# Fitting an antibody to an acidic patch on pneumococcal lytic amidase

A negatively charged glutamate sits in a surface loop of lytic amidase (N-acetylmuramoyl-L-alanine amidase), a cell wall enzyme of Streptococcus pneumoniae. This residue and its neighbors form the site for a designed antibody Fv. All structures and binding effects described here come from computational prediction, not from laboratory experiments.

Target sequence: MLADRWKKHTDGNWYYFDQSGEMATGWKKIADKWYYFDVEGAMQTGWVKYKDTWYYLDAKEGAMVSNAFIQSADGTGWYYLKLDGTLADKPEFTVEPDGLITVK

Starting heavy-chain and light-chain sequences: VH: QVHLEESGGGLVKPGGSLRLSCVASGFTFSNYRMSWIRQAPGKGLEWLSYINQDGTTTSNADSMKGRFTISRDNARSSLYLQVHSLRVEDTAVYYCARFGDVDSESGIALEHWGQGTLVTVSS VL: QSALTQPPSASGTPGQRVTISCSGSSSNISSKNLHWYQQLPGTAPKLLIYSASSRASGVPDRFSGSRSGTSASLAISGLRSEDEADYYCAAFDGYEKTTVFGTGTKVTVL

Modelled complex:
Amino acid sequence: MLADRWKKHTDGNWYYFDQSGEMATGWKKIADKWYYFDVEGAMQTGWVKYKDTWYYLDAKEGAMVSNAFIQSADGTGWYYLKLDGTLADKPEFTVEPDGLITVK
Amino acid sequence: QVHLEESGGGLVKPGGSLRLSCVASGFTFSNYRMSWIRQAPGKGLEWLSYINQDGTTTSNADSMKGRFTISRDNARSSLYLQVHSLRVEDTAVYYCARFGDVDSESGIALEHWGQGTLVTVSS
Amino acid sequence: QSALTQPPSASGTPGQRVTISCSGSSSNISSKNLHWYQQLPGTAPKLLIYSASSRASGVPDRFSGSRSGTSASLAISGLRSEDEADYYCAAFDGYEKTTVFGTGTKVTVL
């Protein structure tokens, strides 16, 4: 019944069931995007700390953000999520005269 | 030390009501999901109800038929079960139990149990 | 409420191996949602095995759990008199937020 599909619960959270009908928990790659589910199977959004490393999951769709900036909650700054999805510590950037931003 | 202490049981007539309490200590109560379970004399365990960390999500066994209501007061580190329209078959020891940490693989298991409070429904 | 089916009793002599089955449906049993509880006479239940095969803190390694399909098993090796207790499997459904307990097995040490 619930195999290989997303389901929204009345608790407001999204859940995912694979083809065998097993509910996803932890990190799961679904249609080439990474998601994180808590121990009850609820899809997480926003900041998640996993094994002492921060990740950011899209606030609307829950997919892990990578190689992108996320604005701080107070709007004063930005966090960079690396290609592997992990929060960068002290990233370095170059801004070219044409406005191109490159990550070192 | 994690500790759960149930109270509020006792002898009650059929049709009566009770409010069972479970006072928690030794952990941050608001971080944990909770359940009530009962056990009639000489019988097995029967799950009754579940409540999430902030009380916004609850689930109840069909056998309760709306007669039992779970709630929590995080400021008082207390879990409650309001029981109404009691019947003789509701005679049981009532346990509160705490799930494991949400970040743990045991997080969907009932890791800690209280000692129980006895409810006897008799005319 | 759907119950997980267990034999009502099992017995063995000290040192023997005792196994307890737990049967459910495909929707009730997974490697992550199945747990075992031990209830010693006159006491509250305590968590014995979680996620089908992981031992709770302080549980000796002579207790082991396994799962295959819609069935799970608890094994007690090297049976001791203190293992005489009631044993319950249980499944927690994270989506429905429900728990189903097994019917319970009384283990007697002869």
């Amino acid at each position: 019944m619930l195999a290989d599909r997303w389901k929204k619960h009345t608790d407001g959270n999204w859940y995912y069931f694979d083809q065998s009908g097993e509910m996803a928990t932890g990190w799961k790659k679904i249609a080439d995007k990474w998601y994180y589910f808590d121990v009850e199977g609820a899809m997480q959004t926003g900041w998640v700390k996993y094994k002492d490393t921060w990740y950011y999951l899209d606030a609307k769709e829950g997919a892990m953000v990578s190689n992108a900036f996320i604005q701080s909650a107070d709007g004063t700054g930005w966090y960079y999520l690396k290609l592997d999805g992990t929060l960068a510590d002290k990233p370095e950037f170059t801004v070219e005269p044409d406005g191109l931003i490159t990550v070192k | 030390q994690v500790h759960l202490e149930e109270s509020g049981g006792g002898l009650v007539k059929p049709g009566g009501s009770l409010r069972l309490s479970c006072v928690a200590s030794g952990f941050t109560f608001s971080n944990y999901r909770m359940s009530w379970i009962r056990q009639a004399p000489g019988k097995g365990l029967e799950w009754l109800s579940y409540i999430n960390q902030d009380g916004t999500t609850t689930s109840n066994a069909d056998s309760m038929k709306g007669r039992f209501t779970i709630s929590r007061d995080n400021a008082r580190s207390s879990l409650y079960l309001q029981v109404h329209s009691l019947r003789v078959e509701d005679t049981a020891v009532y346990y509160c139990a705490r799930f494991g940490d949400v970040d743990s693989e045991s997080g969907i298991a009932l890791e800690h149990w209280g000692q129980g409070t006895l409810v006897t429904v008799s005319s | 409420q759907s119950a997980l089916t267990q034999p009502p009793s099992a017995s063995g002599t000290p040192g023997q191996r005792v196994t307890i089955s737990c049967s459910g449906s495909s929707s009730n049993i997974s490697s992550k949602n199945l747990h075992w509880y031990q209830q010693l006479p006159g006491t509250a239940p305590k968590l014995l095995i979680y996620s089908a095969s992981s031992r709770a803190s302080g549980v000796p390694d002579r207790f082991s759990g396994s799962r295959s399909g819609t069935s799970a098993s608890l094994a007690i090796s090297g049976l001791r008199s203190e293992d005489e207790a009631d044993y319950y499997c249980a499944a927690f459904d994270g989506y429905e937020k429900t728990t189903v307990f097994g019917t319970g097995t009384k283990v007697t040490v002869l």

Numbering is sequential along each chain, and residues without a chain label belong to the target.

The glutamate is Glu40. In the starting model it forms salt bridges with heavy-chain Arg33 and light-chain Lys97, accepts a hydrogen bond from heavy-chain Tyr50, and touches light-chain Phe92. Heavy-chain Ile108 covers both Val39 and Glu40, while heavy-chain Thr57 and light-chain Lys97 reach Asp11. Nearby, light-chain Tyr95 lies against the strand residues Lys7, His9, Tyr15 and Phe17.

Each mutant is built on and compared with the template, the best design so far.

## Mutant 1

Replacing heavy-chain Glu111 with Gln and light-chain Tyr95 with Met is predicted to be advantageous. The flexible, nonpolar methionine covers the same strand residues as tyrosine, though a backbone hydrogen bond to His9 disappears. Light-chain Ser31 gains a hydrogen bond to Glu22. Heavy-chain position 111 has no lasting target contact, but removing its negative charge may suit an acidic site. Both replacements enter the template, their separate contributions unknown.

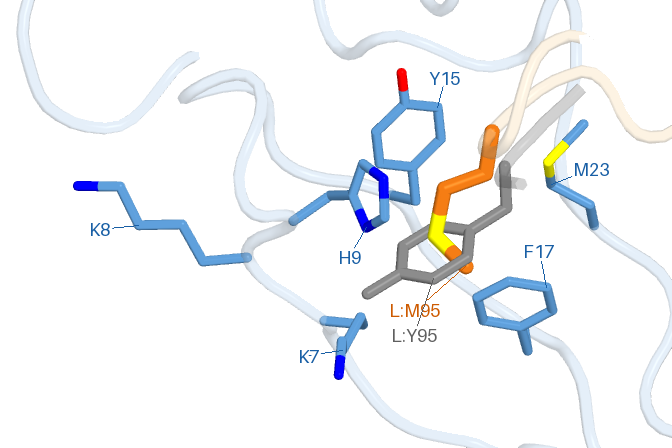
Light-chain Tyr95 to Met beside Lys7, His9, Tyr15 and Phe17, with the old side chain gray, the new one orange and target residues blue. Each close-up shows one of several predicted models, with close polar atoms joined by dashes; only those that persist from model to model count as bonds in the text.

## Mutant 2

With heavy-chain Leu110 to Phe, light-chain Phe92 to His and light-chain Met95 back to Tyr, the design scores above the template. Histidine hydrogen-bonds to Glu40, which phenylalanine could only touch, and tyrosine restores the backbone bond to His9. Heavy-chain Arg33 adds a salt bridge to Asp38, and the Asp11 contacts of the starting design return. Heavy-chain position 110 stays off the target. The richer polar network plausibly explains the gain, and all three replacements are carried forward.

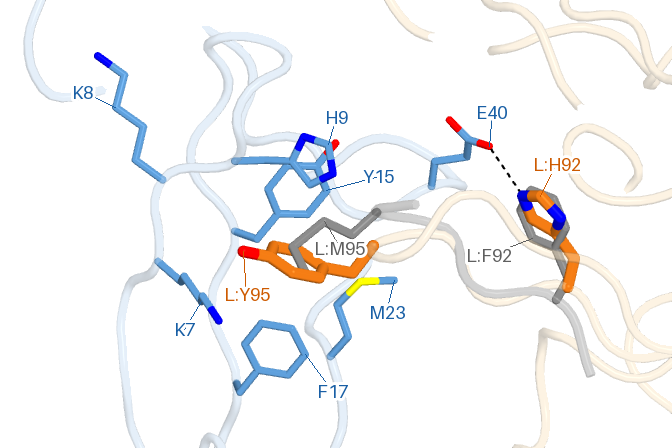
Light-chain Met95 to Tyr and Phe92 to His, with His9, Tyr15, Phe17 and Glu40.

## Mutant 3

Heavy-chain Arg33 to Lys, light-chain Lys32 to Asp and light-chain Gly94 to Ser together come out far behind in the prediction. The new lysine bridges to Glu40 but not Asp38, the aspartate loses a faint contact with Thr25, and the serine presses against Met23 and Glu40. Heavy-chain Tyr50 lets go of Glu40, and heavy-chain Ile108 of Val39. Any of the three could be responsible, and none is kept.

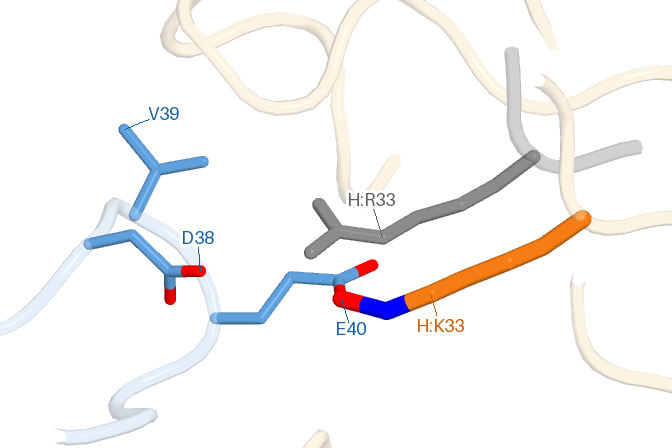
Heavy-chain Arg33 to Lys near Asp38, Val39 and Glu40.

## Mutant 4

The combination of heavy-chain Arg33 to Tyr, light-chain His92 to Phe and light-chain Tyr95 to Phe is predicted to be highly damaging. The model finds no reliable binding arrangement, so new contacts cannot be read. The first two replacements remove a positive charge and a hydrogen-bonding ring from around Glu40, a likely cost.

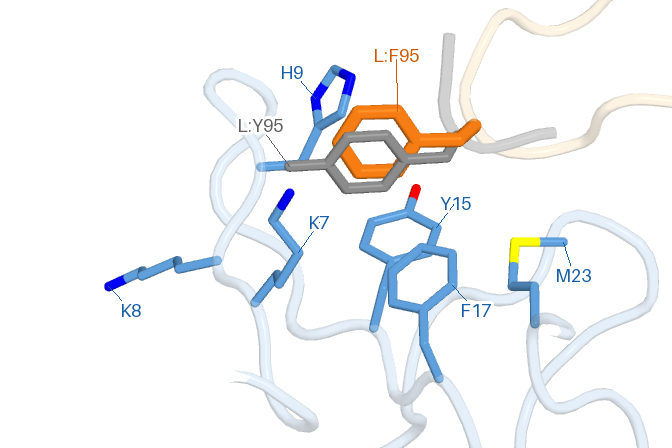
Light-chain Tyr95 to Phe beside Lys7, His9, Tyr15 and Phe17.

## Mutant 5

On its own, light-chain Gly94 to His is expected to hurt severely, leaving the complex without a dependable model. The glycine just grazes Tyr15, Met23 and Glu40. There may be little room for a side chain here, or the loop may need a backbone shape that glycine adopts most easily.

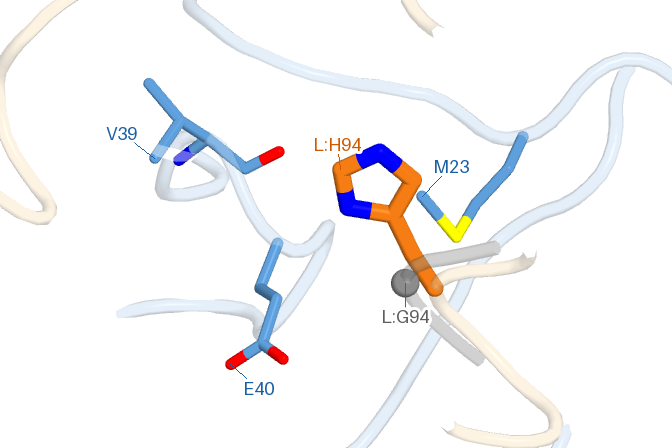
Light-chain Gly94 to His near Met23, Val39 and Glu40.

## Mutant 6

Heavy-chain Arg33 to Gly scores far below the template, and the antibody can no longer be placed with confidence. Arginine's broad, positively charged guanidinium group pairs with both Asp38 and Glu40. Glycine offers neither charge nor packing surface, and may also loosen the loop.

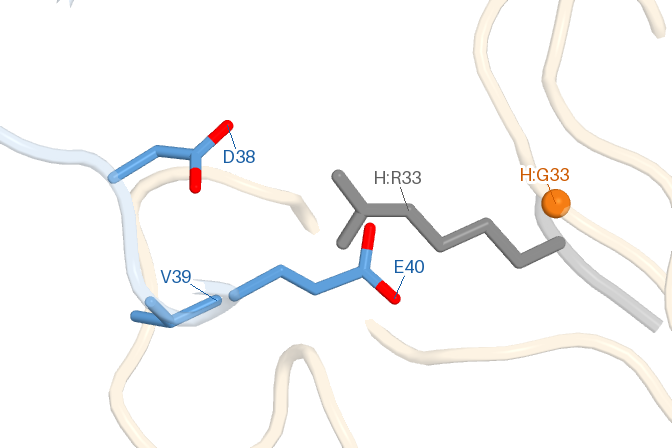
Heavy-chain Arg33 to Gly near Asp38, Val39 and Glu40.

## Mutant 7

Heavy-chain Ser104 to Asp is predicted to be neutral. Either residue merely brushes Val39, so the added negative charge probably lies too far out to matter. The template keeps serine.

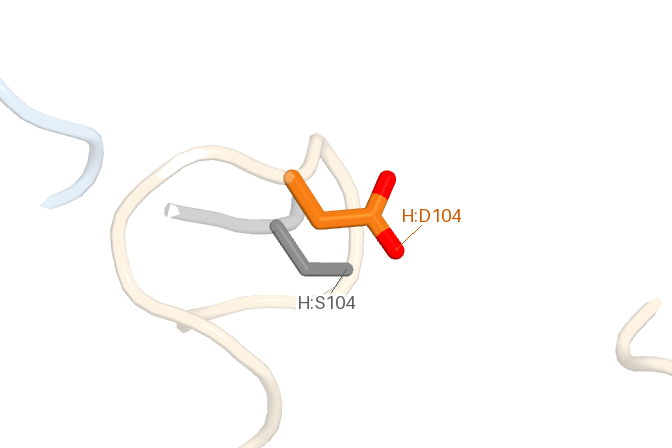
Heavy-chain Ser104 to Asp, with no target residue close enough to draw.

## Mutant 8

Changing heavy-chain Arg33 to Ala is predicted to be strongly deleterious. The methyl group makes no lasting target contact, so both salt bridges go. Alanine lacks glycine's unusual flexibility, which suggests that the missing arginine side chain is the main problem in both mutants.

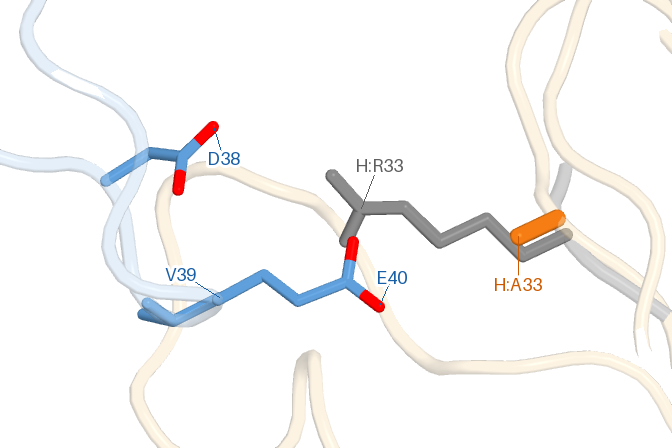
Heavy-chain Arg33 to Ala near Asp38, Val39 and Glu40.

## Mutant 9

A mutant carrying heavy-chain Arg33 to Lys, heavy-chain Ile108 to Tyr and light-chain Lys97 to Arg falls far behind in the prediction, with no trustworthy docking. In the template, light-chain Lys97 bridges Asp11 and Glu40, hydrogen-bonds to Tyr15 and touches His9. Both charges survive the replacements, so altered geometry or the bulky tyrosine may be at fault.

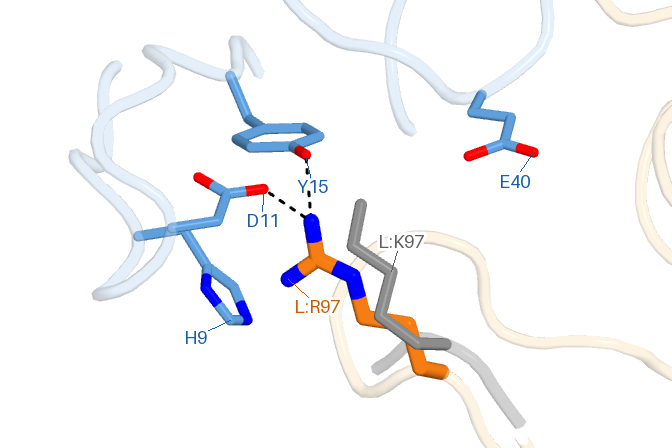
Light-chain Lys97 to Arg among His9, Asp11, Tyr15 and Glu40.

## Mutant 10

Pairing heavy-chain Thr57 to Ser with heavy-chain Ile108 to Met is expected to hurt. Serine still touches Asp11, but methionine retains only the Val39 contact and leaves Glu40. Heavy-chain Arg33 also loses its bridge to Asp38. The compact, branched isoleucine may fit better, although this pair does not isolate its effect.

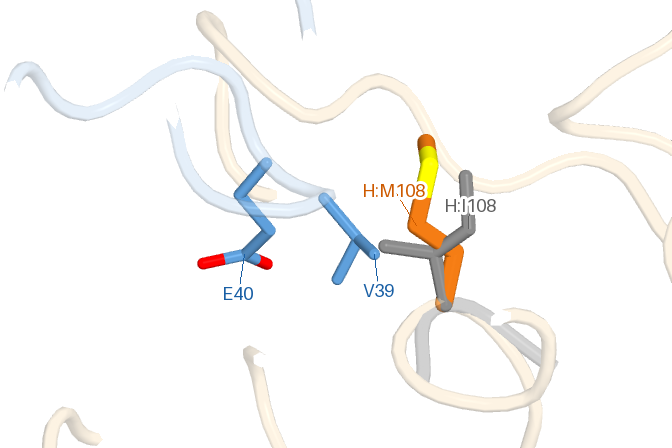
Heavy-chain Ile108 to Met beside Val39 and Glu40.

## Mutant 11

Heavy-chain Ile108 to Lys alone scores well below the template, a large predicted loss. Lysine touches Val39 but forms no salt bridge with Glu40, and heavy-chain Arg33 again parts from Asp38. A new bridge from light-chain Lys32 to Glu22 does not compensate. Even at an acidic site, an unpaired positive charge seems a poor substitute for a nonpolar side chain.

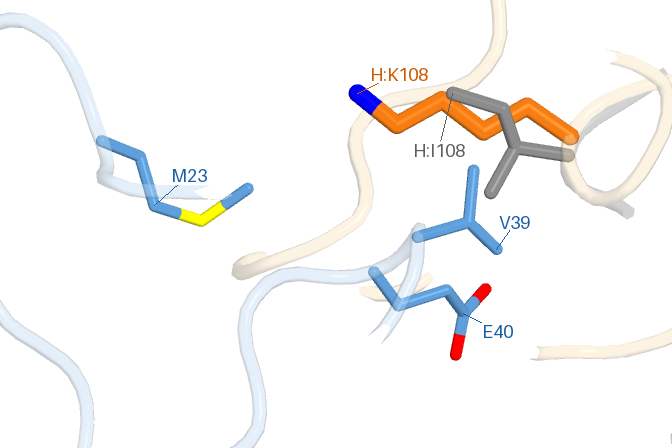
Heavy-chain Ile108 to Lys near Met23, Val39 and Glu40.

## Mutant 12

Heavy-chain Ile108 to Leu with light-chain Tyr95 to Glu is predicted to be very damaging, and the position of the antibody becomes uncertain. Leucine changes the branching beside Val39. Glutamate puts a charge where a ring lay against Tyr15 and Phe17, which is chemically the more drastic change, though the blame cannot be divided.

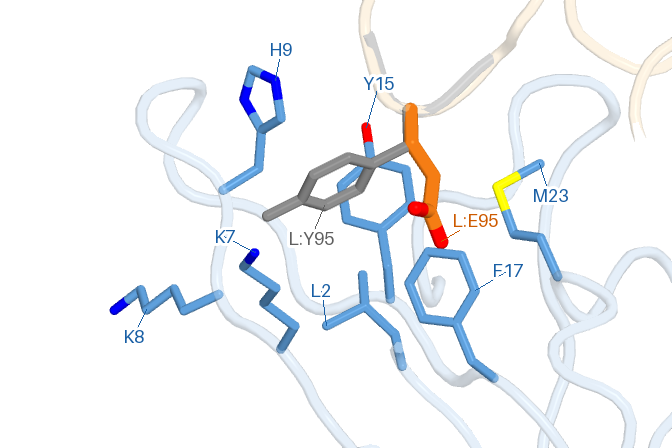
Light-chain Tyr95 to Glu, laid onto the template's pose beside Lys7, His9, Tyr15 and Phe17.

## Mutant 13

Light-chain Asn33 to Lys is predicted to be beneficial. Neither residue holds a contact with the target, so the effect appears indirect. Neighboring light-chain Lys32 now forms a salt bridge with Glu22, hydrogen-bonds to the Met23 backbone and rests on Thr25. The new lysine may reposition the loop or add general attraction to the acidic surface.

Meanwhile, heavy-chain Arg33 loses Asp38, and heavy-chain Ile108 no longer packs against Val39 or Glu40. Those contacts are therefore negotiable, and their loss may not fully explain mutants 10 and 11. This mutant becomes the template.

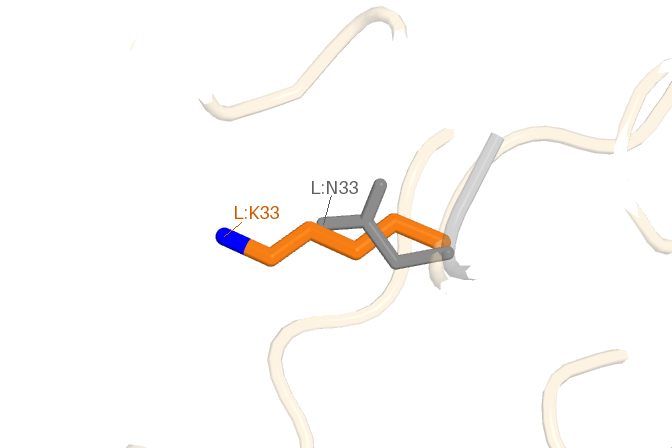
Light-chain Asn33 to Lys, with no target residue close enough to draw.

## Mutant 14

Together, heavy-chain Asp101 to Glu and heavy-chain Ile108 to Phe come out far behind in the prediction. Glutamate only skims Val39, as aspartate did, while phenylalanine packs against it more fully than isoleucine. However, light-chain Lys32 loses its hold on Glu22, Met23 and Thr25. The larger side chains may shift the antibody, gaining one contact at the expense of a more useful set.

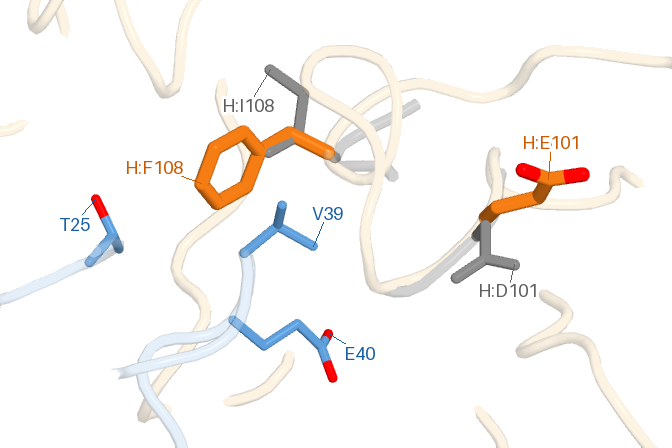
Heavy-chain Ile108 to Phe and Asp101 to Glu near Thr25, Val39 and Glu40.

## Mutant 15

Heavy-chain Arg33 to His combined with light-chain Tyr95 to Arg is expected to hurt badly, and no credible complex emerges. Histidine is shorter than arginine and mostly uncharged, making it an unlikely salt-bridge partner for Glu40. The new arginine brings positive charge to a patch that already contains Lys7.

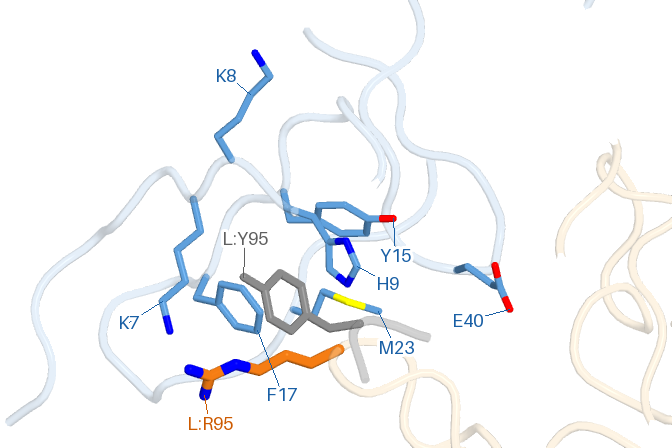
Light-chain Tyr95 to Arg, laid onto the template's pose beside Lys7, His9, Tyr15 and Phe17.

## Mutant 16

The triple replacement of heavy-chain Arg33 to Asn, heavy-chain Gly107 to Tyr and light-chain Lys97 to Asn scores far below the template. Docking is unreliable. Short, neutral amides replace both positive partners of Glu40, probably the main cost, and a large ring arrives where glycine only grazed Val39.

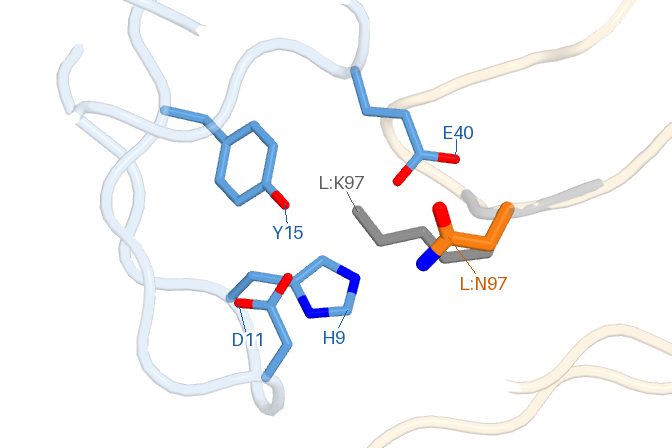
Light-chain Lys97 to Asn, laid onto the template's pose among His9, Asp11, Tyr15 and Glu40.

## Mutant 17

Light-chain His92 to Phe with light-chain Gly94 to Ala is predicted to be severely deleterious, giving no settled binding arrangement. Phenylalanine cannot hydrogen-bond to Glu40, but earlier templates accommodated it. Suspicion therefore also falls on alanine, since even a methyl group may crowd or reshape this part of the loop.

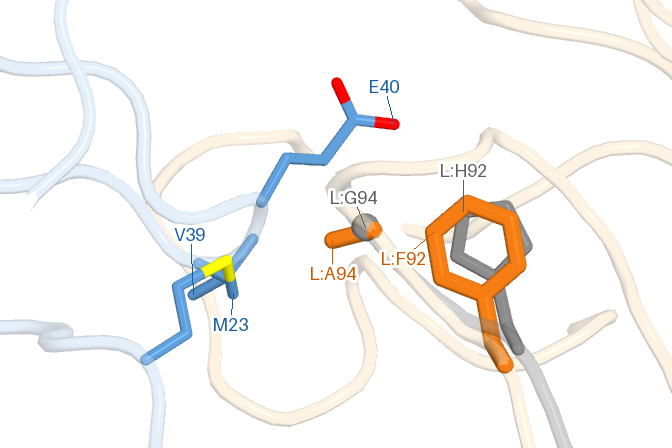
Light-chain Gly94 to Ala and His92 to Phe near Met23, Val39 and Glu40.

## Mutant 18

Heavy-chain Thr57 to Arg is predicted to be tolerated, with no clear gain. Where threonine simply touches Asp11, arginine forms a salt bridge and also hydrogen-bonds to His9. Yet light-chain Lys97 loses its own bridge to Asp11, light-chain Tyr95 its backbone bond to His9, and light-chain Lys32 its contact with Thr25. The arginine seems to take over partners already engaged, and the template keeps threonine.

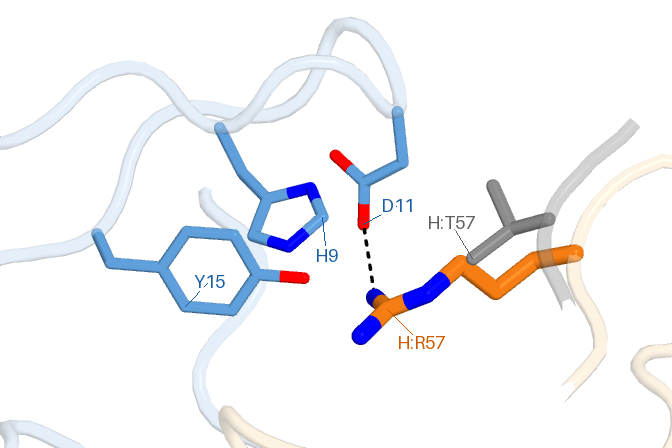
Heavy-chain Thr57 to Arg beside His9, Asp11 and Tyr15.

## What the target wants from a binder

The best design is mutant 13, which carries heavy-chain Leu110 to Phe and Glu111 to Gln, and light-chain Asn33 to Lys and Phe92 to His. It comes out far ahead of the starting design in the prediction, with moderate confidence in the modelled interface.

Final sequences: VH: QVHLEESGGGLVKPGGSLRLSCVASGFTFSNYRMSWIRQAPGKGLEWLSYINQDGTTTSNADSMKGRFTISRDNARSSLYLQVHSLRVEDTAVYYCARFGDVDSESGIAFQHWGQGTLVTVSS VL: QSALTQPPSASGTPGQRVTISCSGSSSNISSKKLHWYQQLPGTAPKLLIYSASSRASGVPDRFSGSRSGTSASLAISGLRSEDEADYYCAAHDGYEKTTVFGTGTKVTVL

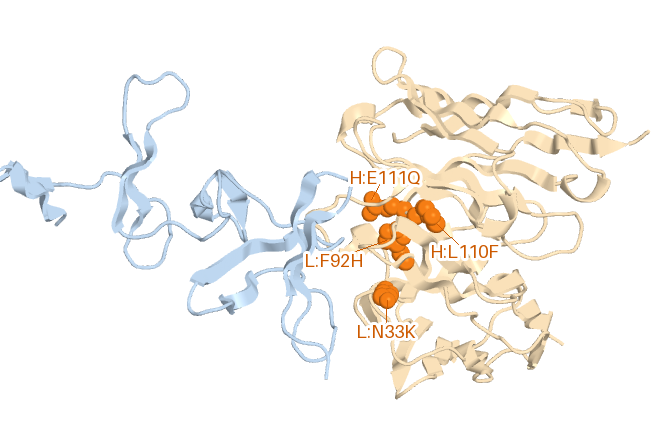
The final complex, with the target pale blue, the binder pale orange and side chains that differ from the start as orange spheres.

The predictions favor surrounding Glu40 with well-placed charges and hydrogen-bond donors: heavy-chain Arg33 and Tyr50, and light-chain His92 and Lys97. The evidence is strongest for the arginine. Light-chain Lys97 also serves Asp11 and Tyr15, and light-chain Lys32 engages Glu22, apparently helped by a lysine next door.

The strand patch appears to suit a large, uncharged residue at light-chain position 95, where tyrosine and methionine both feature in improved designs. Heavy-chain Val102 completes the interface, resting on Asp38 and making a backbone hydrogen bond with Val39.

The predictions argue against removing heavy-chain Arg33, adding a side chain at light-chain Gly94, or exchanging heavy-chain Ile108, particularly for a charged residue. Near the target, a new charge seems most useful when it finds a partner that is not already taken.